Biochemist: What surface does this 89-residue minibinder cover on its target, a DUF2577 domain-containing protein from Leuconostoc?

The target sequence is MAGEKLIDFIMQRHGNSSEYADIIFGIVSSINPLTIQVGDKLTLPSELLILGQNVSKRKIKIDGKSVEVDQSLNTKDSVAMIRMDGGQTFFVLEKTS

The starting binder is SLSKEDARELIVELRNVVESLRNHVNPLKEAEEPDQDMVRRVLAVIRFFIIVAEEVLAEVSPSLKEERRELEEIIRELEELRREAEALQ

In silico complex, binder last:
Amino acid sequence: MAGEKLIDFIMQRHGNSSEYADIIFGIVSSINPLTIQVGDKLTLPSELLILGQNVSKRKIKIDGKSVEVDQSLNTKDSVAMIRMDGGQTFFVLEKTS
Amino acid sequence: SLSKEDARELIVELRNVVESLRNHVNPLKEAEEPDQDMVRRVLAVIRFFIIVAEEVLAEVSPSLKEERRELEEIIRELEELRREAEALQ
């Protein structure tokens, strides 16, 4: 599975909360705007999300057409994210299902 | 230390991260007034992955010369992205 080794590496070395970086999992709850649900009570707004290439592999502009960075995400997709910046920035690494 | 296979998998994954970050930085560079919240967030991601890439390099045996060279290249690319993003602030 793509990204699994990087996730494992980060989890083993950054599980210490003093660095404020850890792996967190969520489910895409909407696409326009992009939101990701974490657990029962937290919905991450699109402003906090930075999408990695593993959720979009294609070039995003073709002949004047703009394809959104998050086009490969669909509602109900499960994702692994890196929570960083004191919980204010989430890098969406890859889909987990 | 990391096996050759593990190091190579991490290199592939880190290159995907570099490409992801390039795809975030380039539009910000082209914007007339780049969104400063987005610049700050992209910088946070870049700085985190520089740390990760350096940690990976530290765990790669000196005998794995090609893998070490590739990781050093990844780190240089991340540092370039950081400087490009810092210039937008």
């Amino acid at each position: 599975m793509a990204g699994e080794k990087l996730i494992d590496f980060i989890m083993q070395r950054h599980g210490n909360s003093s660095e404020y970086a850890d792996i967190i999992f969520g489910i895409v709850s909407s696409i326009n705007p992009l939101t990701i649900q974490v657990g029962d009570k937290l919905t991450l707004p699109s402003e906090l999300l930075i999408l990695g290439q593993n959720v979009s592999k294609r070039k995003i502009k073709i002949d004047g057409k703009s394809v959104e960075v998050d086009q490969s995400l669909n509602t109900k997709d499960s994702v692994a994210m890196i929570r960083m910046d004191g919980g204010q920035t989430f890098f969406v690494l890859e889909k987990t299902s | 230390s990391l096996s050759k296979e593990d190091a190579r998998e991490l290199i592939v994954e880190l290159r995907n991260v570099v490409e992801s970050l390039r795809n975030h930085v380039n539009p910000l560079k082209e914007a007339e007034e780049p969104d400063q919240d987005m610049v700050r967030r992209v910088l946070a991601v870049i700085r985190f992955f520089i740390i990760v890439a350096e940690e990976v390099l530290a765990e790669v045996s000196p005998s794995l010369k090609e893998e070490r060279r590739e990781l050093e290249e990844i780190i240089r690319e991340l540092e370039e992205l950081r400087r490009e993003a810092e210039a937008l602030q």

Structural biologist: Two binder helices cover a greasy patch: the target's helical Leu6, Phe9 and Ile10, and its strand residues Ile50, Ile82, Met84 and Phe91. Polar side chains line the rim. All structures and binding outcomes here are computed, not measured. Mutated residues are always the binder's, their contacts the target's, and the baseline is the best design so far.

Biochemist: In the first helix, Asn16 grazes Gln53 and Asn54; in the second, Glu55 touches Phe9 and hydrogen-bonds to His14. What happens with Asn16→Phe and Glu55→Ala?

Structural biologist: Predicted binding stays about level, so the baseline stands. Phe16 only skims the surface, and Ala55 keeps Phe9 but loses the hydrogen bond, which may matter little.

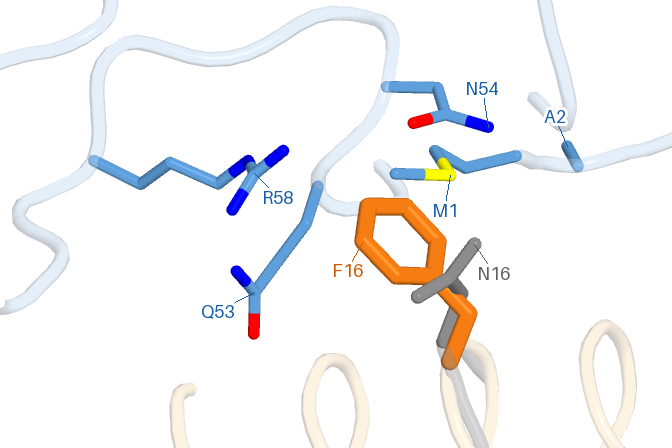
Asn16→Phe near target Gln53, Asn54 and Arg58, with the old side chain gray, the new orange and target residues blue. Dashes in these pictures mark polar contacts in a single prediction; the discussion ignores those that don't recur across predictions.

Biochemist: Val45 rests against Ile50, Met84 and Phe91, and Val52 against Phe9 and Ile10. Are Val45→Ala and Val52→Thr favourable?

Structural biologist: Yes, they are predicted to be, and both enter the baseline. Ala45 keeps only Met84, and Thr52 only Phe9. Those lost contacts don't explain the gain.

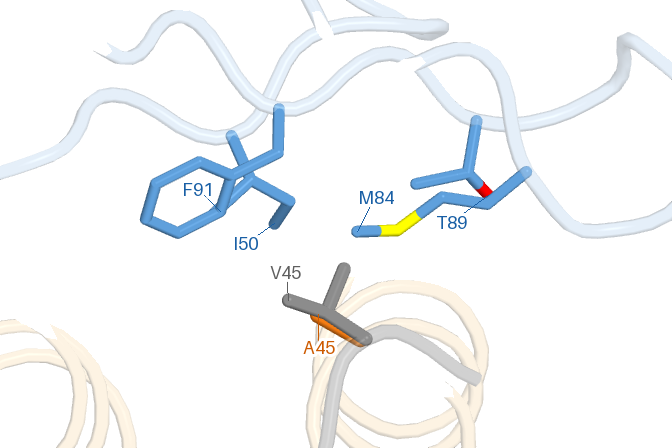
Val45→Ala beside target Ile50, Met84 and Phe91.

Biochemist: Leu14 touches Leu6, while Phe49 meets Ile82, Met84 and Phe91. Do Leu14→Gly and Phe49→Tyr hold the target more firmly?

Structural biologist: No, far less firmly in the prediction, which cannot place the binder reliably. Glycine may destabilize the helix, and a hydroxyl may suit that greasy site poorly.

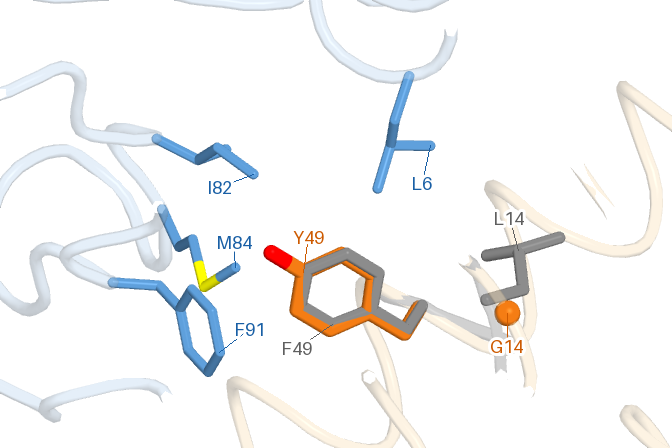
Leu14→Gly and Phe49→Tyr, laid onto the baseline's pose, near target Leu6, Ile82, Met84 and Phe91.

Biochemist: Arg41 hydrogen-bonds to Glu47's backbone and lies along Leu48, Ile50 and Thr89; Ala44 touches Asp85. What follows from Arg41→Lys and Ala44→Lys?

Structural biologist: Modelled binding becomes much weaker, although Lys44 gains a salt bridge to Asp85. Lys41 keeps the hydrogen bond but leaves Leu48 and Ile50, so arginine's broad, flat tip may matter.

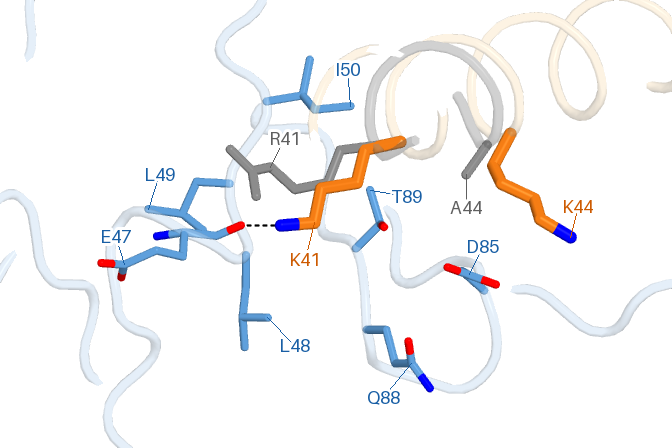
Arg41→Lys and Ala44→Lys near target Glu47, Ile50 and Asp85.

Biochemist: Phe48 contacts Ile10, Ile82 and Met84, and Val56 contacts Phe9. Would Phe48→Val and Val56→Trp disrupt binding?

Structural biologist: No, predicted binding looks about the same, and neither is kept. Val48 touches Ala21 and Met84, while Trp56 stays on Phe9. New hydrogen bonds from binder Arg41 might offset the lost packing.

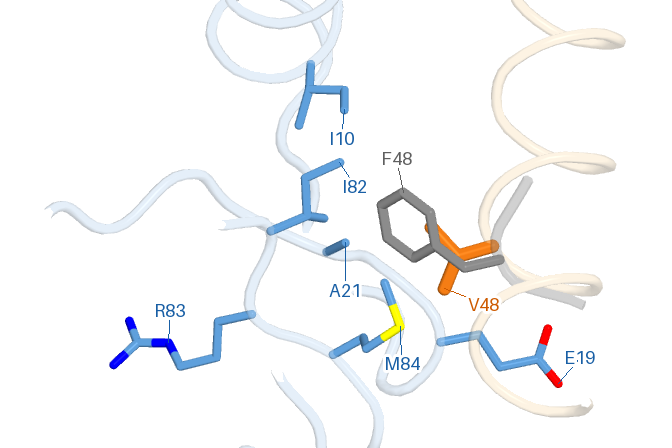
Phe48→Val near target Ile10, Ala21, Ile82 and Met84.

Biochemist: Leu14 sits against Leu6, and Val17 just brushes Leu6 and Leu93. What is the expected effect of Leu14→Met and Val17→Tyr?

Structural biologist: They are expected to diminish binding. Met14 retains Leu6 and Tyr17 reaches Leu6, Phe91 and Leu93, but binder Glu13 loses its packing against Leu6. Perhaps the ring crowds the interface.

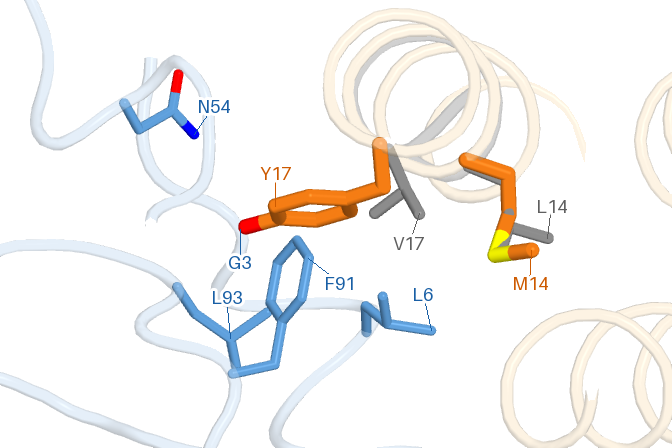
Leu14→Met and Val17→Tyr near target Leu6, Phe91 and Leu93.

Biochemist: Leu10 covers Lys5, Leu6 and Phe9, and Phe48 covers Ile10, Ile82 and Met84. What happens with Leu10→Phe and Phe48→Trp?

Structural biologist: Predicted binding decreases. Both keep their partners, while binder Asp6 loses its packing against Lys5. The extra bulk seems to buy nothing.

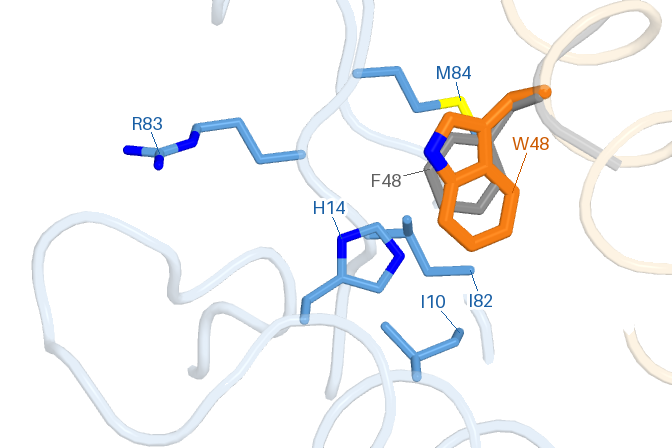
Phe48→Trp near target Ile10, Ile82 and Met84.

Biochemist: Met38 grazes Ile50, and Arg41 spans Glu47, Leu48, Ile50 and Thr89. Are Met38→Ile and Arg41→Tyr favourable?

Structural biologist: No, the prediction is strongly unfavourable. Ile38 finds no stable partner, and Tyr41 retains only Thr89, losing the backbone hydrogen bond. That again suggests arginine suits this position.

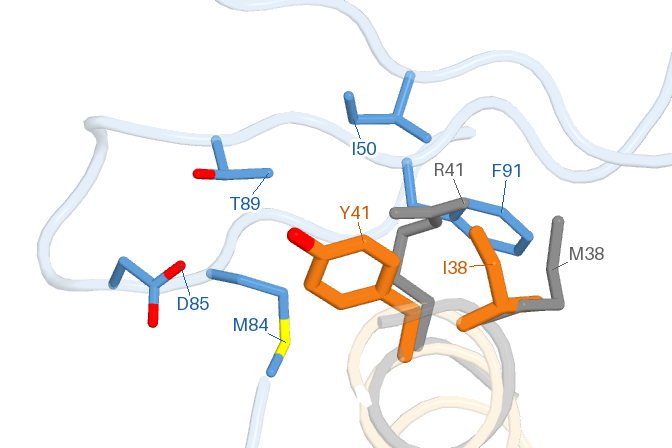
Met38→Ile and Arg41→Tyr near target Ile50 and Thr89, with the old binder laid onto the new pose.

Biochemist: In the current baseline, Asn16 hydrogen-bonds to Gln53, while Glu59 touches Phe9 and pairs with Arg13. Do Asn16→Ser and Glu59→Asp give a firmer hold?

Structural biologist: Yes, a firmer one is predicted, and both are carried forward. Ser16 bonds to Gln53 and Asn54; Asp59 leaves Phe9 but keeps the salt bridge. Short polar side chains may fit the rim well, though either mutation could be responsible.

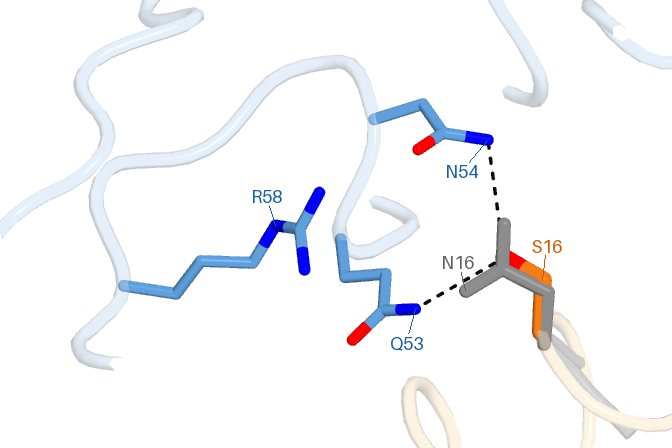
Asn16→Ser beside target Gln53 and Asn54.

Biochemist: Leu10 lies against Lys5, Leu6 and Phe9, and Phe48 against Ile10, Ile82 and Met84. What consequence do Leu10→Met and Phe48→Arg have?

Structural biologist: Computed binding becomes weaker. Met10 loses Leu6, and Arg48 trades Ile10 and Ile82 for a salt bridge with Asp22. A charge beside greasy residues may be costly.

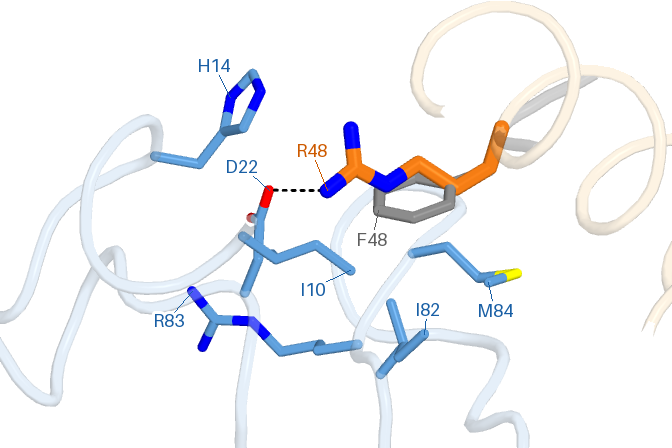
Phe48→Arg near target Ile10, Asp22, Ile82 and Met84.

Biochemist: Glu19 touches Gln53, and Arg40 forms a salt bridge with Asp85. Would Glu19→Leu and Arg40→Phe disrupt binding?

Structural biologist: Yes, severely, according to the prediction. Both keep their neighbours, but the salt bridge disappears, as do binder Ser16's hydrogen bonds. A phenyl ring is probably a poor partner for a carboxylate.

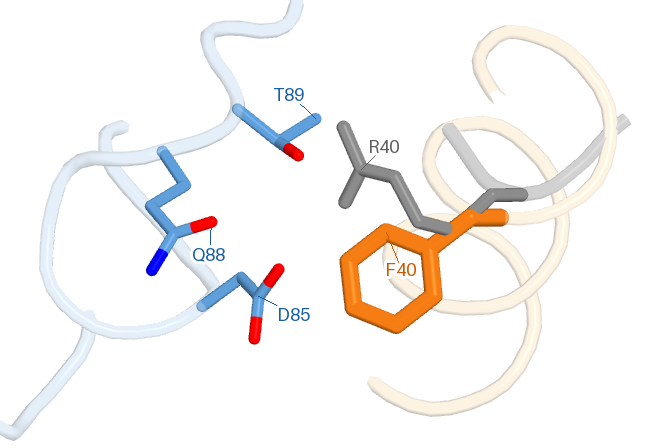
Arg40→Phe near target Asp85, Gln88 and Thr89.

Biochemist: Asp6 pairs with Lys5, and Phe49 nestles among Ile82, Met84 and Phe91. What should I expect from Asp6→His and Phe49→Met?

Structural biologist: Expect greatly diminished binding. His6 makes no lasting contact, and Met49 merely skims Leu6 and Ile82. Losing either the charge pair or the ring's packing could account for it.

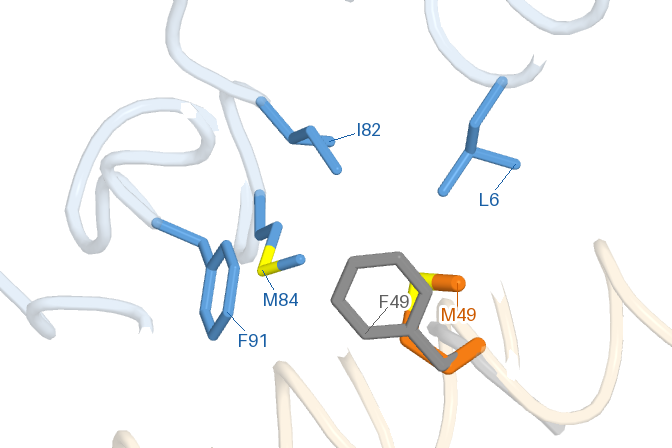
Phe49→Met near target Leu6, Ile82, Met84 and Phe91.

Biochemist: Arg40 pairs with Asp85, and Phe48 touches Ile10, Ile82 and Met84. What happens with Arg40→Phe and Phe48→Ala?

Structural biologist: Predicted binding drops sharply. The salt bridge goes, and Ala48 reaches only Met84. Both variants carrying Phe40 fare far worse, which casts suspicion on it without isolating it.

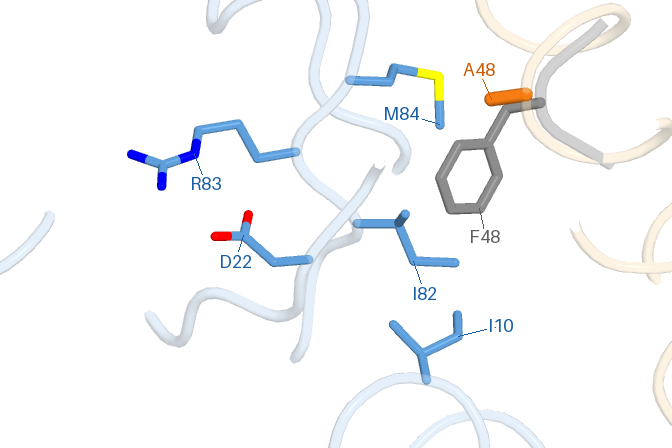
Phe48→Ala near target Ile10, Ile82 and Met84.

Biochemist: Glu19 rests on Gln53, and Ala44 on Asp85. Are Glu19→Tyr and Ala44→Glu favourable?

Structural biologist: No, they are predicted to be very unfavourable. Tyr19 stays with Gln53 and Glu44 hydrogen-bonds to Thr89, but binder Arg40 loses its salt bridge. The added negative charge may repel target Asp85.

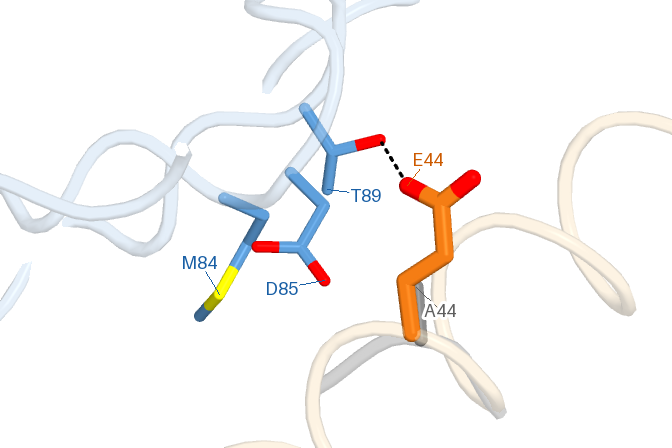
Ala44→Glu near target Met84, Asp85 and Thr89.

Biochemist: Glu13 touches Gly3 and hydrogen-bonds to the backbone of Lys5 and Leu6; Phe48 meets Ile10, Ile82 and Met84. Do Glu13→Ala and Phe48→Tyr bind the target more firmly?

Structural biologist: Yes, more firmly in the prediction, and both join the baseline. Ala13 keeps only packing against Leu6. Tyr48 leaves Ile10, retains Ile82 and Met84, and hydrogen-bonds to Asp22. Reaching that acid while keeping a ring may help, though the credit can't be separated from Ala13.

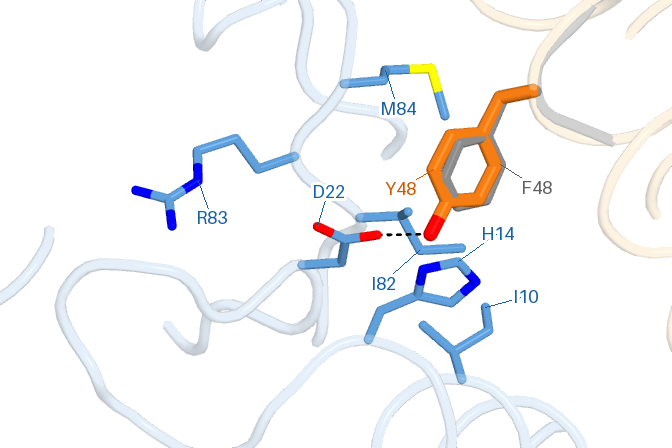
Phe48→Tyr near target Asp22, Ile82 and Met84.

Biochemist: Glu19 now only brushes Gln53, and Phe49 contacts Ile82, Met84 and Phe91. What consequence do Glu19→Leu and Phe49→His have?

Structural biologist: Modelled binding becomes weaker. Leu19 leans on Gln53, which loses its hydrogen bond to binder Ser16, and His49 keeps only Phe91. A smaller, polar ring probably fills this greasy site poorly.

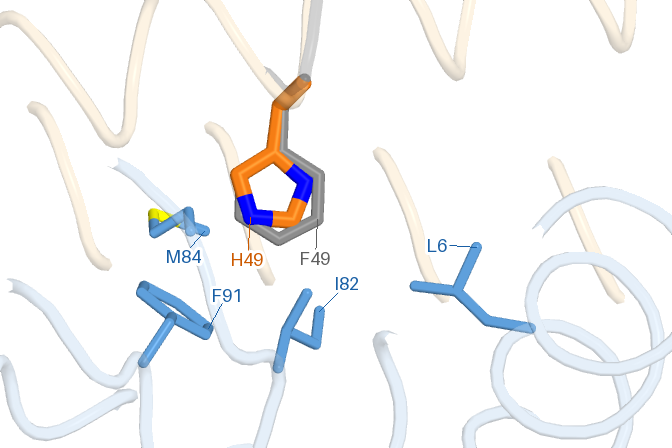
Phe49→His near target Ile82, Met84 and Phe91.

Biochemist: Which design is best overall?

Structural biologist: The one combining Glu13→Ala, Asn16→Ser, Val45→Ala, Phe48→Tyr, Val52→Thr and Glu59→Asp. It is predicted to bind far better than the start, with a confidently modelled interface.

Its sequence is SLSKEDARELIVALRSVVESLRNHVNPLKEAEEPDQDMVRRVLAAIRYFIITAEEVLADVSPSLKEERRELEEIIRELEELRREAEALQ

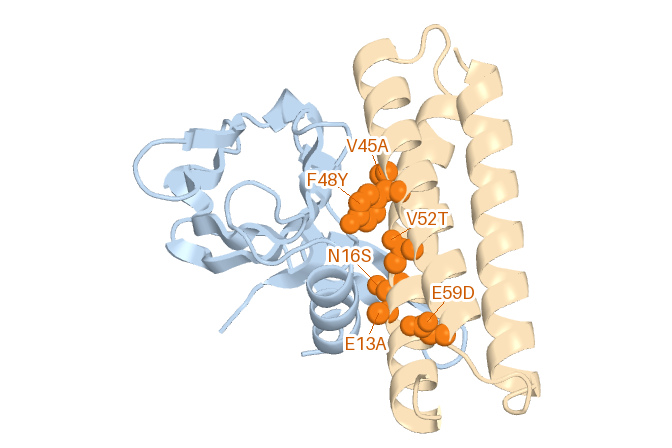
The final complex, with the target pale blue, the binder pale orange and side chains that differ from the start as orange spheres.

Biochemist: So what does this target want?

Structural biologist: Mutations come in pairs, so individual preferences are inferences. The predictions favor a hydrophobic centre: binder Phe49 against target Ile82, Met84 and Phe91, and Leu10 against target Leu6 and Phe9. Binder Tyr48 suits the boundary, its hydroxyl reaching target Asp22, and Arg41 lies along target Glu47, Leu48 and Ile50.

At the rim, they favor complementary charges, with binder Asp6, Arg40 and Asp59 facing target Lys5, Asp85 and Arg13 respectively, and a small hydrogen-bonding residue at binder position 16. Alanine suffices at 13, 44 and 45, and threonine at 52. They argue against replacing binder Phe49 or Arg41, long charged side chains at 44, greasy ones at 19 or 40, and extra bulk at 17.